The starting design was an antibody Fv directed at Avd, a diversity-generating retroelement protein from an archaeon. Residues are numbered sequentially along each chain, not by an antibody scheme.

Avd target: MLFDLKLYKETYNFLLYIYPEINKFPKSDKYSLGEDIKKTTISLMSNIVLFSKHNENTLKEADKNLELLRIYIRLSFDLKIISFKKYEVISRQLNDIGNLLGGLLKQKI

Starting design: VH: QVQLVQSGAEVKKPGASVKVSCKASGYTFTGYFIHWVRQAPGQRLEWMGDIDPLNGETGYNQKFKGRVTITRDTSASTAYMELSSLRSEDTAVYYCAREGDNDEWSWGQGTLVTVSS VL: DIVMTQSPLSLPVTPGEPASISCRSRQSFGEAFRSLALAWYLQKPGQSPQLLIYKASDRFSGVPDRFSGSGSGTDFTLKISRVEAEDVGVYYCFQAMQDPLTFGGGTKLEIK

A model of the two together, with the target as the first chain:
Amino acid sequence: MLFDLKLYKETYNFLLYIYPEINKFPKSDKYSLGEDIKKTTISLMSNIVLFSKHNENTLKEADKNLELLRIYIRLSFDLKIISFKKYEVISRQLNDIGNLLGGLLKQKI
Amino acid sequence: QVQLVQSGAEVKKPGASVKVSCKASGYTFTGYFIHWVRQAPGQRLEWMGDIDPLNGETGYNQKFKGRVTITRDTSASTAYMELSSLRSEDTAVYYCAREGDNDEWSWGQGTLVTVSS
Amino acid sequence: DIVMTQSPLSLPVTPGEPASISCRSRQSFGEAFRSLALAWYLQKPGQSPQLLIYKASDRFSGVPDRFSGSGSGTDFTLKISRVEAEDVGVYYCFQAMQDPLTFGGGTKLEIK
């Protein structure tokens, strides 16, 4: 419960950070790669909520969402949509979420 | 077009503080990091720190930590750098720069700060 | 701190001849993609720095193709295939891989 709140909070804070970033994407990327980032982040948060509030076995799916997000953010950098520093800041946030998620997965609950 | 306009030159005595402003236009202010870099006469460029204007988070060069404060006013699209406890070796041109999506930096015109006793 | 060492410090060049500027990092950038945080700037007298090369080898918009960047790890190079009079100034390498961000000591290019 306390652990679930922290994972939820970090994921929600990531959404608050990434949405304005996507809104400044070039139009062609905003409605393609940017939309995929939004949808995958929402899916990540949905899987966290389903695990915590409905006791569903969704942590592996959350881990897959996180893996895709890392790929999408690296692609955003490689396509020159975001700067190196912005990539590092976003990657650090994803790593923090990943550490929390990994802790839950190792508890085997 | 991205434009950064800095406040005018300043002359200060040792021990004083200086606050340089950097007004941004031509882009969404909160979407891009603002960096502060200085250059003493005849010396290399020296990074002082930066700010994420979205959330106000800062990073500082440890050389200046404790003396430099970087802030922003999102309603004015303006970043500020304040350097305290000035010394003669702080005489330099101070630049603000916006970090673009391509790692391209757009630089302000620079602000000369002269510290003399 | 990542110390960036440039050589030479002064580079007199005859117009039309090539020039090469070296930037060496004391610390390896490590993973290959981190070398993409390396840039080259030109500062002409009395002006703000202007970007020439970013991501180690990509020319910034409007930069002539006689400028090229290369390298990774600890060793980076800026080359000018045919120097022109407008190329005079101080060249800096710059790393944005980790805080504090650092510039090289500069290379002053002059026409002889």

The Fv sat across a helix–loop–helix segment of Avd. CDR-H3 followed the loop at target K80 to S83, where VH E99, D101 and D103 made hydrogen bonds to S83 and the adjoining F84. CDR-L1 covered a largely aromatic patch of target R74, F77, F84 and Y87, while CDR-H1 and CDR-H2 reached another helix at target Y17, P20 and K24. Salt bridges joined VH D50 and VL D99 to target K85, VH D101 to K24, VL D58 to K80, and VL R34 to E88.

All structures, and all verdicts on whether binding rose, fell or held steady, came from computation rather than measurement. Each candidate was compared with the parent sequence, meaning the best design up to that point.

## Candidate 1: VL F33S/A96L

VL F33S/A96L was predicted to weaken binding greatly. VL F33 had rested against target R74, F84 and Y87, whereas VL A96 only grazed F84. The candidate could not be placed reliably on Avd. Serine cannot cover the surface that a phenyl ring does, but the two mutations could not be judged separately here.

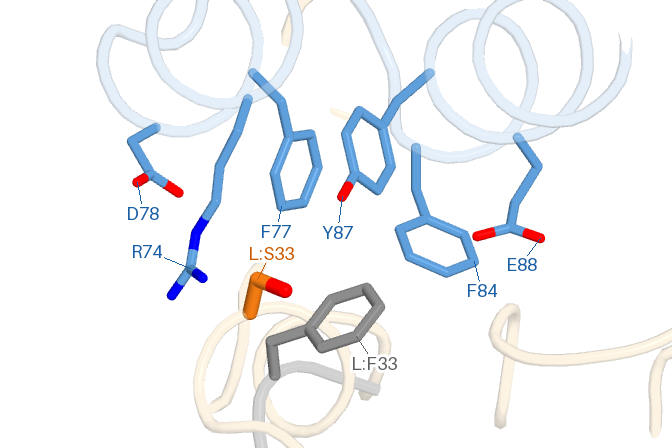
VL F33S near target R74, F77, F84 and Y87, with the old side chain gray, the new one orange and target residues blue. These views use one predicted model apiece and draw its polar contacts as dashes; the text counts only contacts that most of the models share.

## Candidate 2: VH D101E with VL K55E

VH D101E with VL K55E was expected to be a much weaker binder. VH D101 had paired with target K24 and shared a backbone hydrogen bond with S83, despite lying near the like-charged E21. VL K55 had touched target F77 and hydrogen-bonded to its backbone. No dependable binding mode remained, and either the longer acid or the charge reversal could have been responsible.

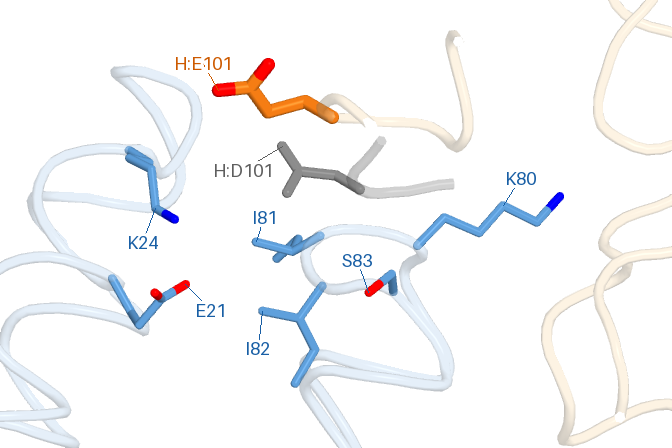
VH D101E beside target E21, K24, I81 and S83.

## Candidate 3: VH D103M

VH D103M was predicted to destabilize the complex severely. The aspartate in CDR-H3 had lain against target S83 and hydrogen-bonded to the backbone of F84. Methionine is longer and a poor hydrogen-bond partner, which may explain why no convincing complex emerged.

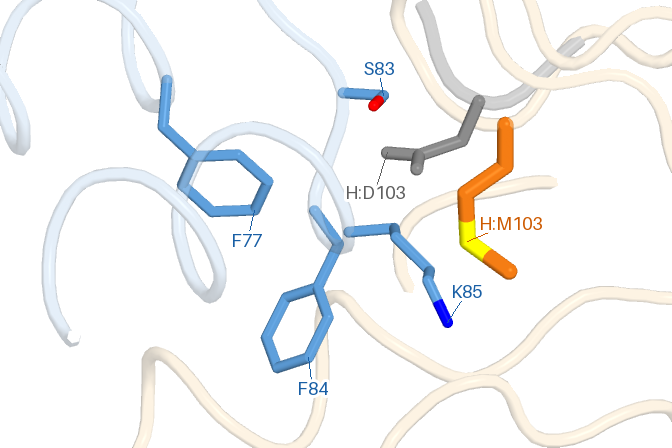
VH D103M, laid onto the parent's pose, with target F77, S83, F84 and K85.

## Candidate 4: VL A96L

With VL A96L alone, predicted binding was stronger. Leucine, like alanine, only brushed target F84, and the contact changes lay elsewhere. VL M97 now met F84, and VL K55 gave up its contact and hydrogen bond with target F77 to lie against K80. The larger side chain may have helped indirectly, by adjusting CDR-L3. This candidate became the parent sequence, and its result pointed to F33S as the likely liability in candidate 1.

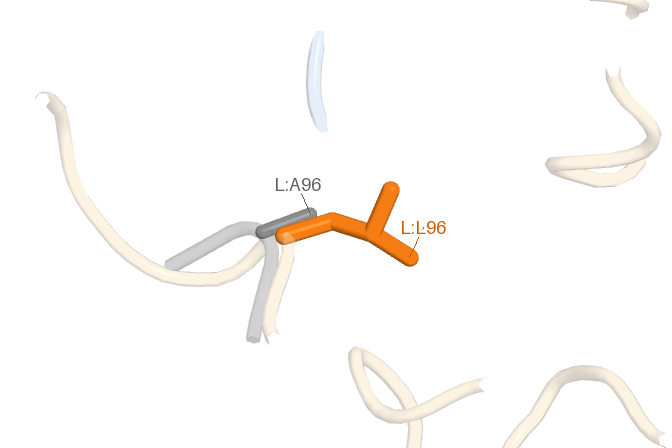
VL A96L, with no target residue close enough to be drawn.

## Candidate 5: VH L54Q/E99Q

VH L54Q/E99Q was expected to hurt considerably. VH L54 in CDR-H2 had offered a nonpolar surface to target Y17, while VH E99 had hydrogen-bonded to target S83 and touched both S83 and K85. The candidate, which made one site polar and the other neutral, had no well-defined position on Avd.

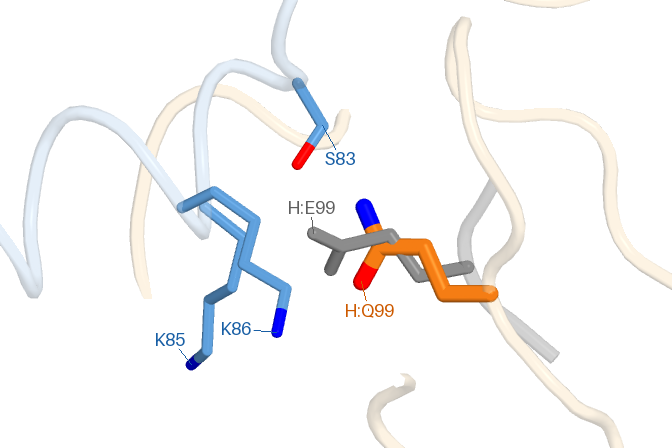
VH E99Q beside target S83, K85 and K86.

## Candidate 6: VH E99Q with VL F33Q

Predicted binding was far weaker for VH E99Q with VL F33Q. The pair removed both the acid beside target S83 and K85 and the ring that now touched target R74, F77, F84 and Y87. Its orientation on Avd was uncertain, and the loss could not be divided between the mutations.

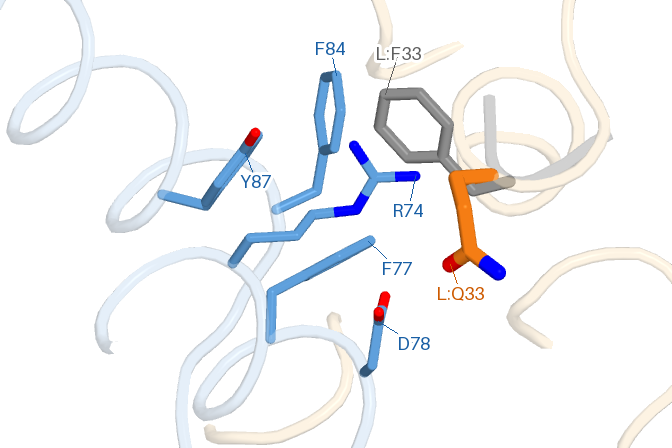
VL F33Q among target R74, F77, F84 and Y87.

## Candidate 7: VH E99Q

VH E99Q by itself was predicted to weaken binding sharply. The contacts with target S83 and K85 gave way to an unresolved arrangement. Glutamine nearly matches glutamate in shape, so this lysine-rich site probably needed the negative charge or the second acceptor oxygen. This mutation could have sufficed to undermine candidates 5 and 6.

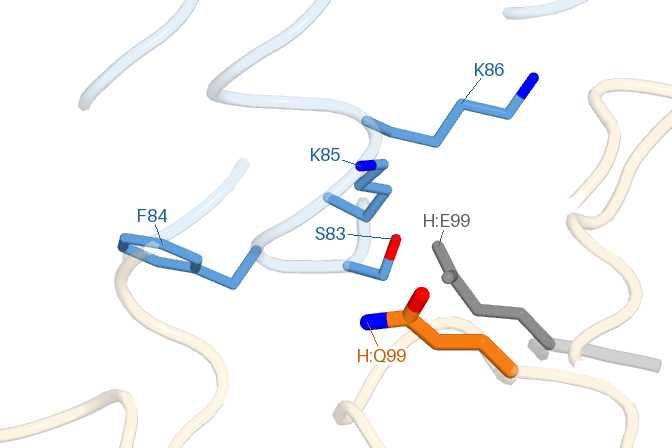
VH E99Q with target S83, F84, K85 and K86.

## Candidate 8: VH N102R with VL Q98K

VH N102R with VL Q98K was predicted to stabilize the complex greatly. VH R102 lay against target K80, as the asparagine had, and VL position 98 made no lasting contact with Avd before or after. The contacts therefore did not explain the gain, and neither mutation could be credited alone. Both joined VL A96L in the parent sequence.

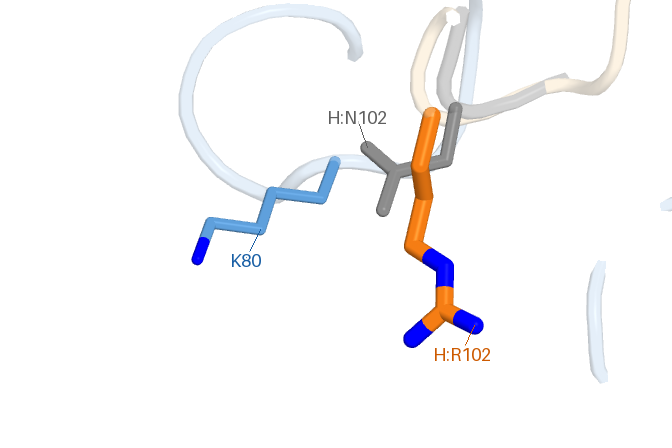
VH N102R next to target K80.

## Candidate 9: VH D103Y

VH D103Y was expected to be a far weaker binder. In the parent sequence, the aspartate fitted against target S83 and F84 and hydrogen-bonded to the F84 backbone. Tyrosine yielded no trustworthy placement, plausibly because its bulky ring could not reproduce that short-range polar contact.

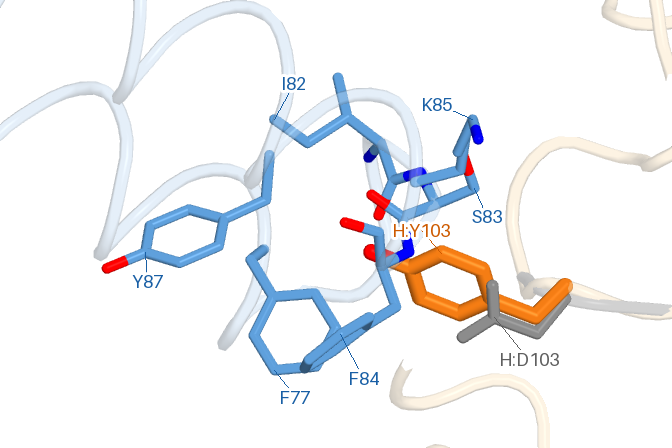
VH D103Y, laid onto the parent's pose, with target F77, S83, F84, K85 and Y87.

## Candidate 10: VL F33L

VL F33L was predicted to destabilize the complex substantially. Leucine retained contact with target R74, F77 and Y87 but lost F84. Hydrophobicity alone thus seemed insufficient at a site where a flat ring had spanned all four residues.

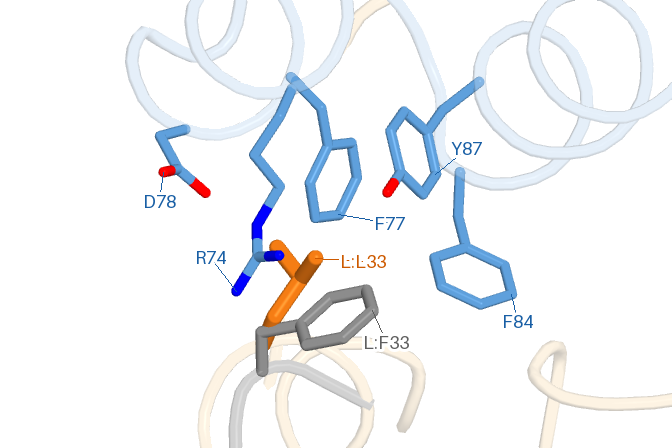
VL F33L among target R74, F77, F84 and Y87.

## Candidate 11: VH D103S

For VH D103S, predicted binding was much weaker. Serine kept the hydrogen bond to the target F84 backbone but no longer fitted snugly against S83 and F84, and VL F33 lost touch with target F77 and F84. VH E99 gained a hydrogen bond to the target K85 backbone and VL K55 regained F77, evidently without making up the loss. The bond to F84 was apparently only part of what aspartate supplied.

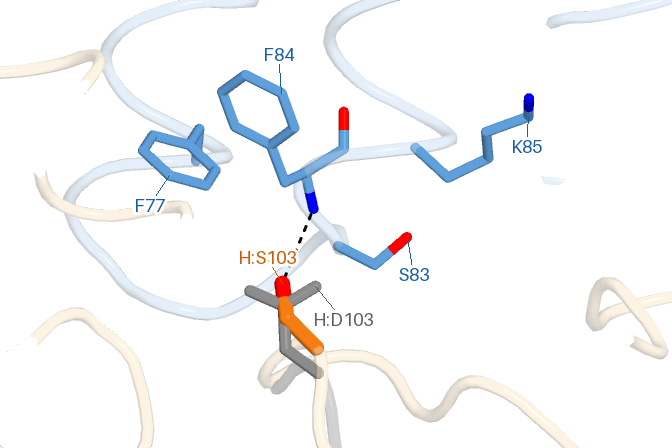
VH D103S with target F77, S83, F84 and K85.

## Candidate 12: VH D101L/D103Y

VH D101L/D103Y was expected to hurt badly. Leucine could not form the salt bridge to target K24, and tyrosine displaced the acid bonded to the F84 backbone. No credible binding mode was found. Since D103Y alone had fared similarly, the pair said little about D101L.

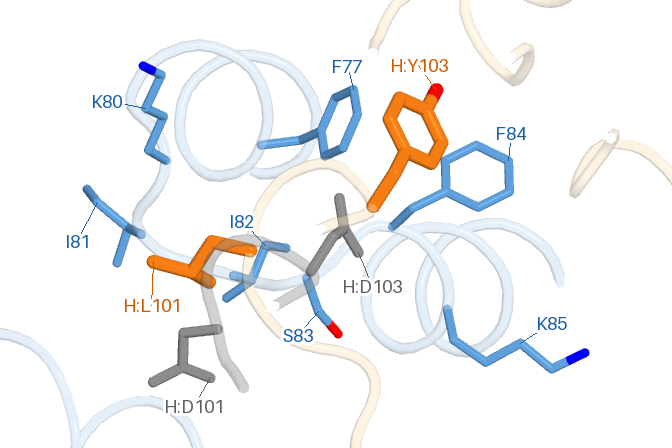
VH D101L/D103Y along target F77 and K80 to K85.

## Candidate 13: VH D103E

VH D103E was predicted to weaken binding markedly. Glutamate preserved the charge, the contact with target S83 and the hydrogen bond to the F84 backbone. However, it lost the close fit against F84, and VH E99 no longer rested against target S83 and K85. One extra methylene seemed enough to disturb how CDR-H3 was seated.

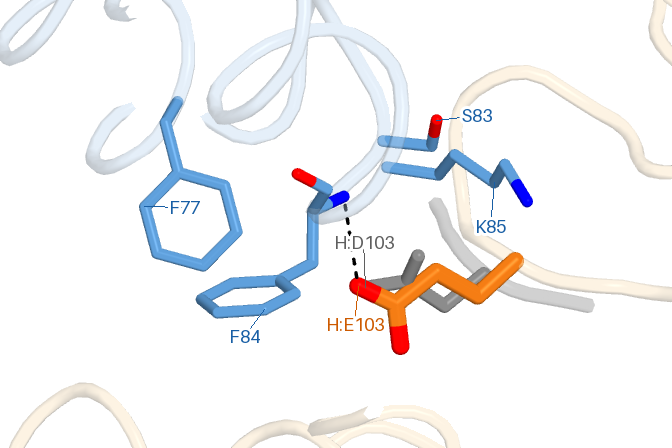
VH D103E with target F77, S83, F84 and K85.

## Candidate 14: VH G31E with VL K55E

VH G31E with VL K55E was expected to be a much weaker binder. The backbone of VH G31 had hydrogen-bonded to target K86, and VL K55 had lain against target K80. Although acids might seem suited to these lysines, the candidate found no settled position. Replacing glycine can strain a loop, and K55E was shared with candidate 2, but neither mutation was tested alone.

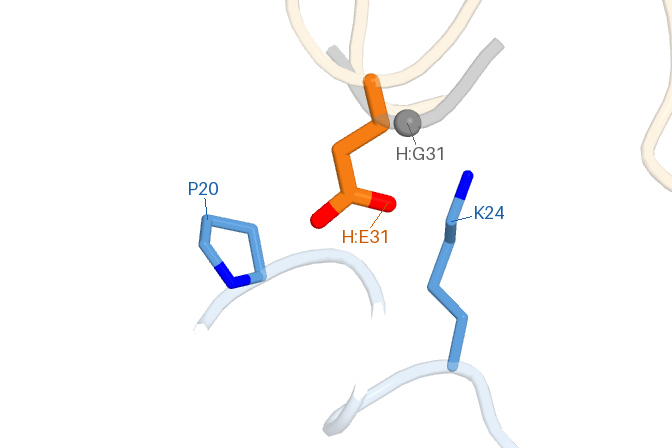
VH G31E near target P20 and K24.

## Candidate 15: VL F33Q

With VL F33Q alone, predicted binding was weaker. The ring's contacts with target R74, F77, F84 and Y87 vanished, and glutamine made no consistent ones in their place. A flexible, polar side chain appeared poorly matched to this aromatic patch.

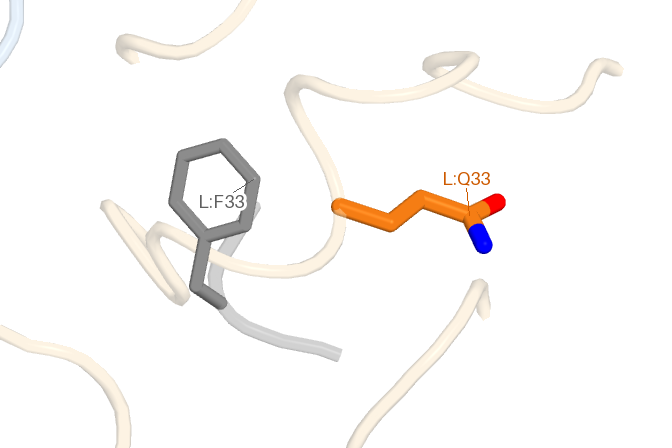
VL F33Q, with the parent laid onto the new pose and no target residue close enough to be drawn.

## Candidate 16: VH Y32E

VH Y32E was predicted to destabilize the complex greatly. The tyrosine in CDR-H1 had rested against target K24, which glutamate scarcely reached. An aromatic ring can support a lysine's hydrocarbon stem, and that surface seemed more useful here than an opposite charge.

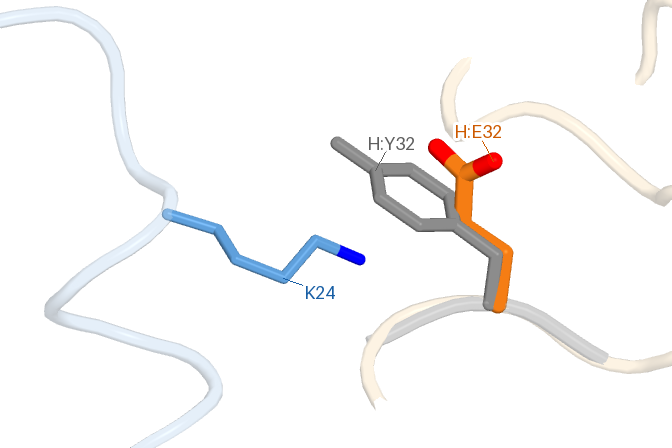
VH Y32E beside target K24.

## Candidate 17: VL F33I

VL F33I was expected to hurt. Isoleucine held on to target F77 and F84 but lost R74 and Y87. Like leucine, it covered only part of the patch spanned by phenylalanine.

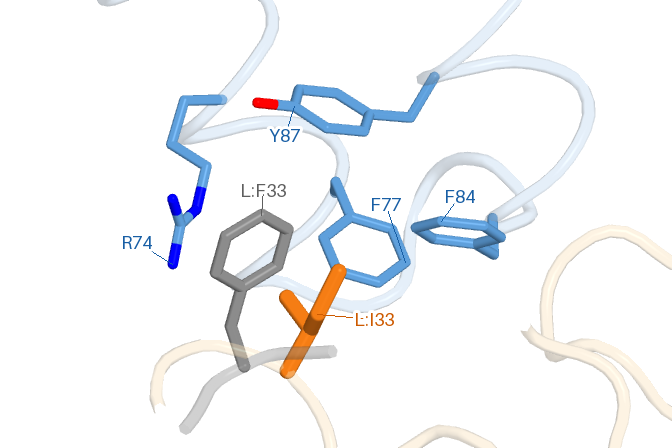
VL F33I among target R74, F77, F84 and Y87.

## Candidate 18: VL F33S

VL F33S alone was predicted to weaken binding. Serine maintained none of the ring's four contacts, consistent with a need for broad aromatic coverage. The contacts did not explain why serine and glutamine cost less than leucine, which preserved more of them.

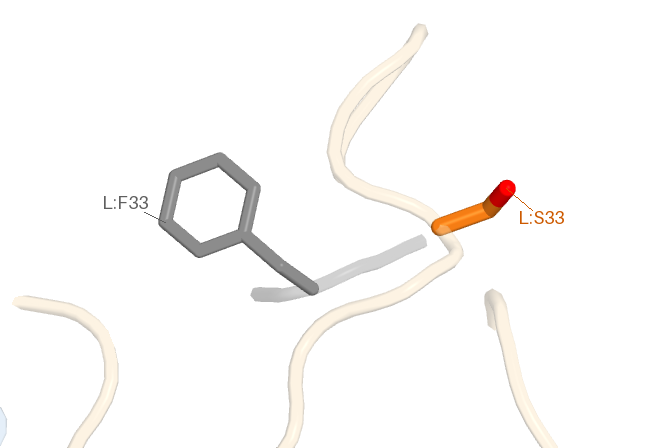
VL F33S, with the parent laid onto the new pose and no target residue close enough to be drawn.

## The final design and the target's preferences

The best design was candidate 8, carrying VH N102R and VL A96L/Q98K. It was expected to be a much stronger binder than the starting design, and its interface was modelled with confidence.

Final design: VH: QVQLVQSGAEVKKPGASVKVSCKASGYTFTGYFIHWVRQAPGQRLEWMGDIDPLNGETGYNQKFKGRVTITRDTSASTAYMELSSLRSEDTAVYYCAREGDRDEWSWGQGTLVTVSS VL: DIVMTQSPLSLPVTPGEPASISCRSRQSFGEAFRSLALAWYLQKPGQSPQLLIYKASDRFSGVPDRFSGSGSGTDFTLKISRVEAEDVGVYYCFQLMKDPLTFGGGTKLEIK

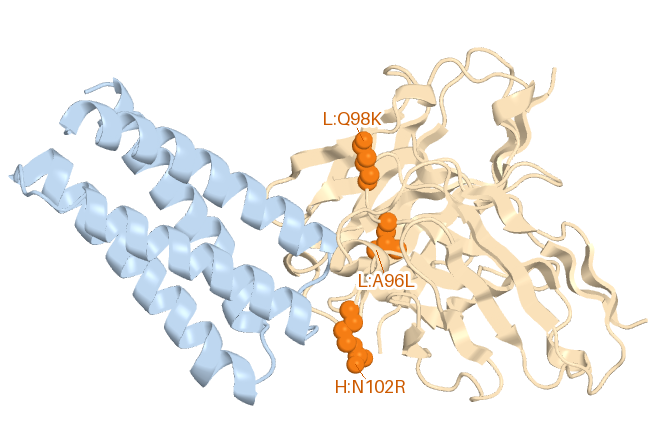
The whole final complex, with Avd pale blue, the Fv pale orange and the side chains that differ from the start as orange spheres.

The predictions favored two precisely sized acids in CDR-H3: glutamate at VH 99, beside target S83 and K85, and aspartate at VH 103, against S83 and the F84 backbone. They also favored aromatic rings at VL 33, across target R74, F77, F84 and Y87, and at VH 32, against K24. Salt bridges to target K24, K80, K85 and E88 persisted in the final design, although none was tested in isolation.

The predicted gains came from positions with little direct contact: leucine at VL 96, and arginine at VH 102 together with lysine at VL 98. The changes to avoid, by these predictions, were neutralizing VH E99, replacing VH D103 even with glutamate, exchanging VL F33 for an aliphatic or polar side chain, and trading the ring of VH Y32 for an acid merely because a target lysine lay nearby.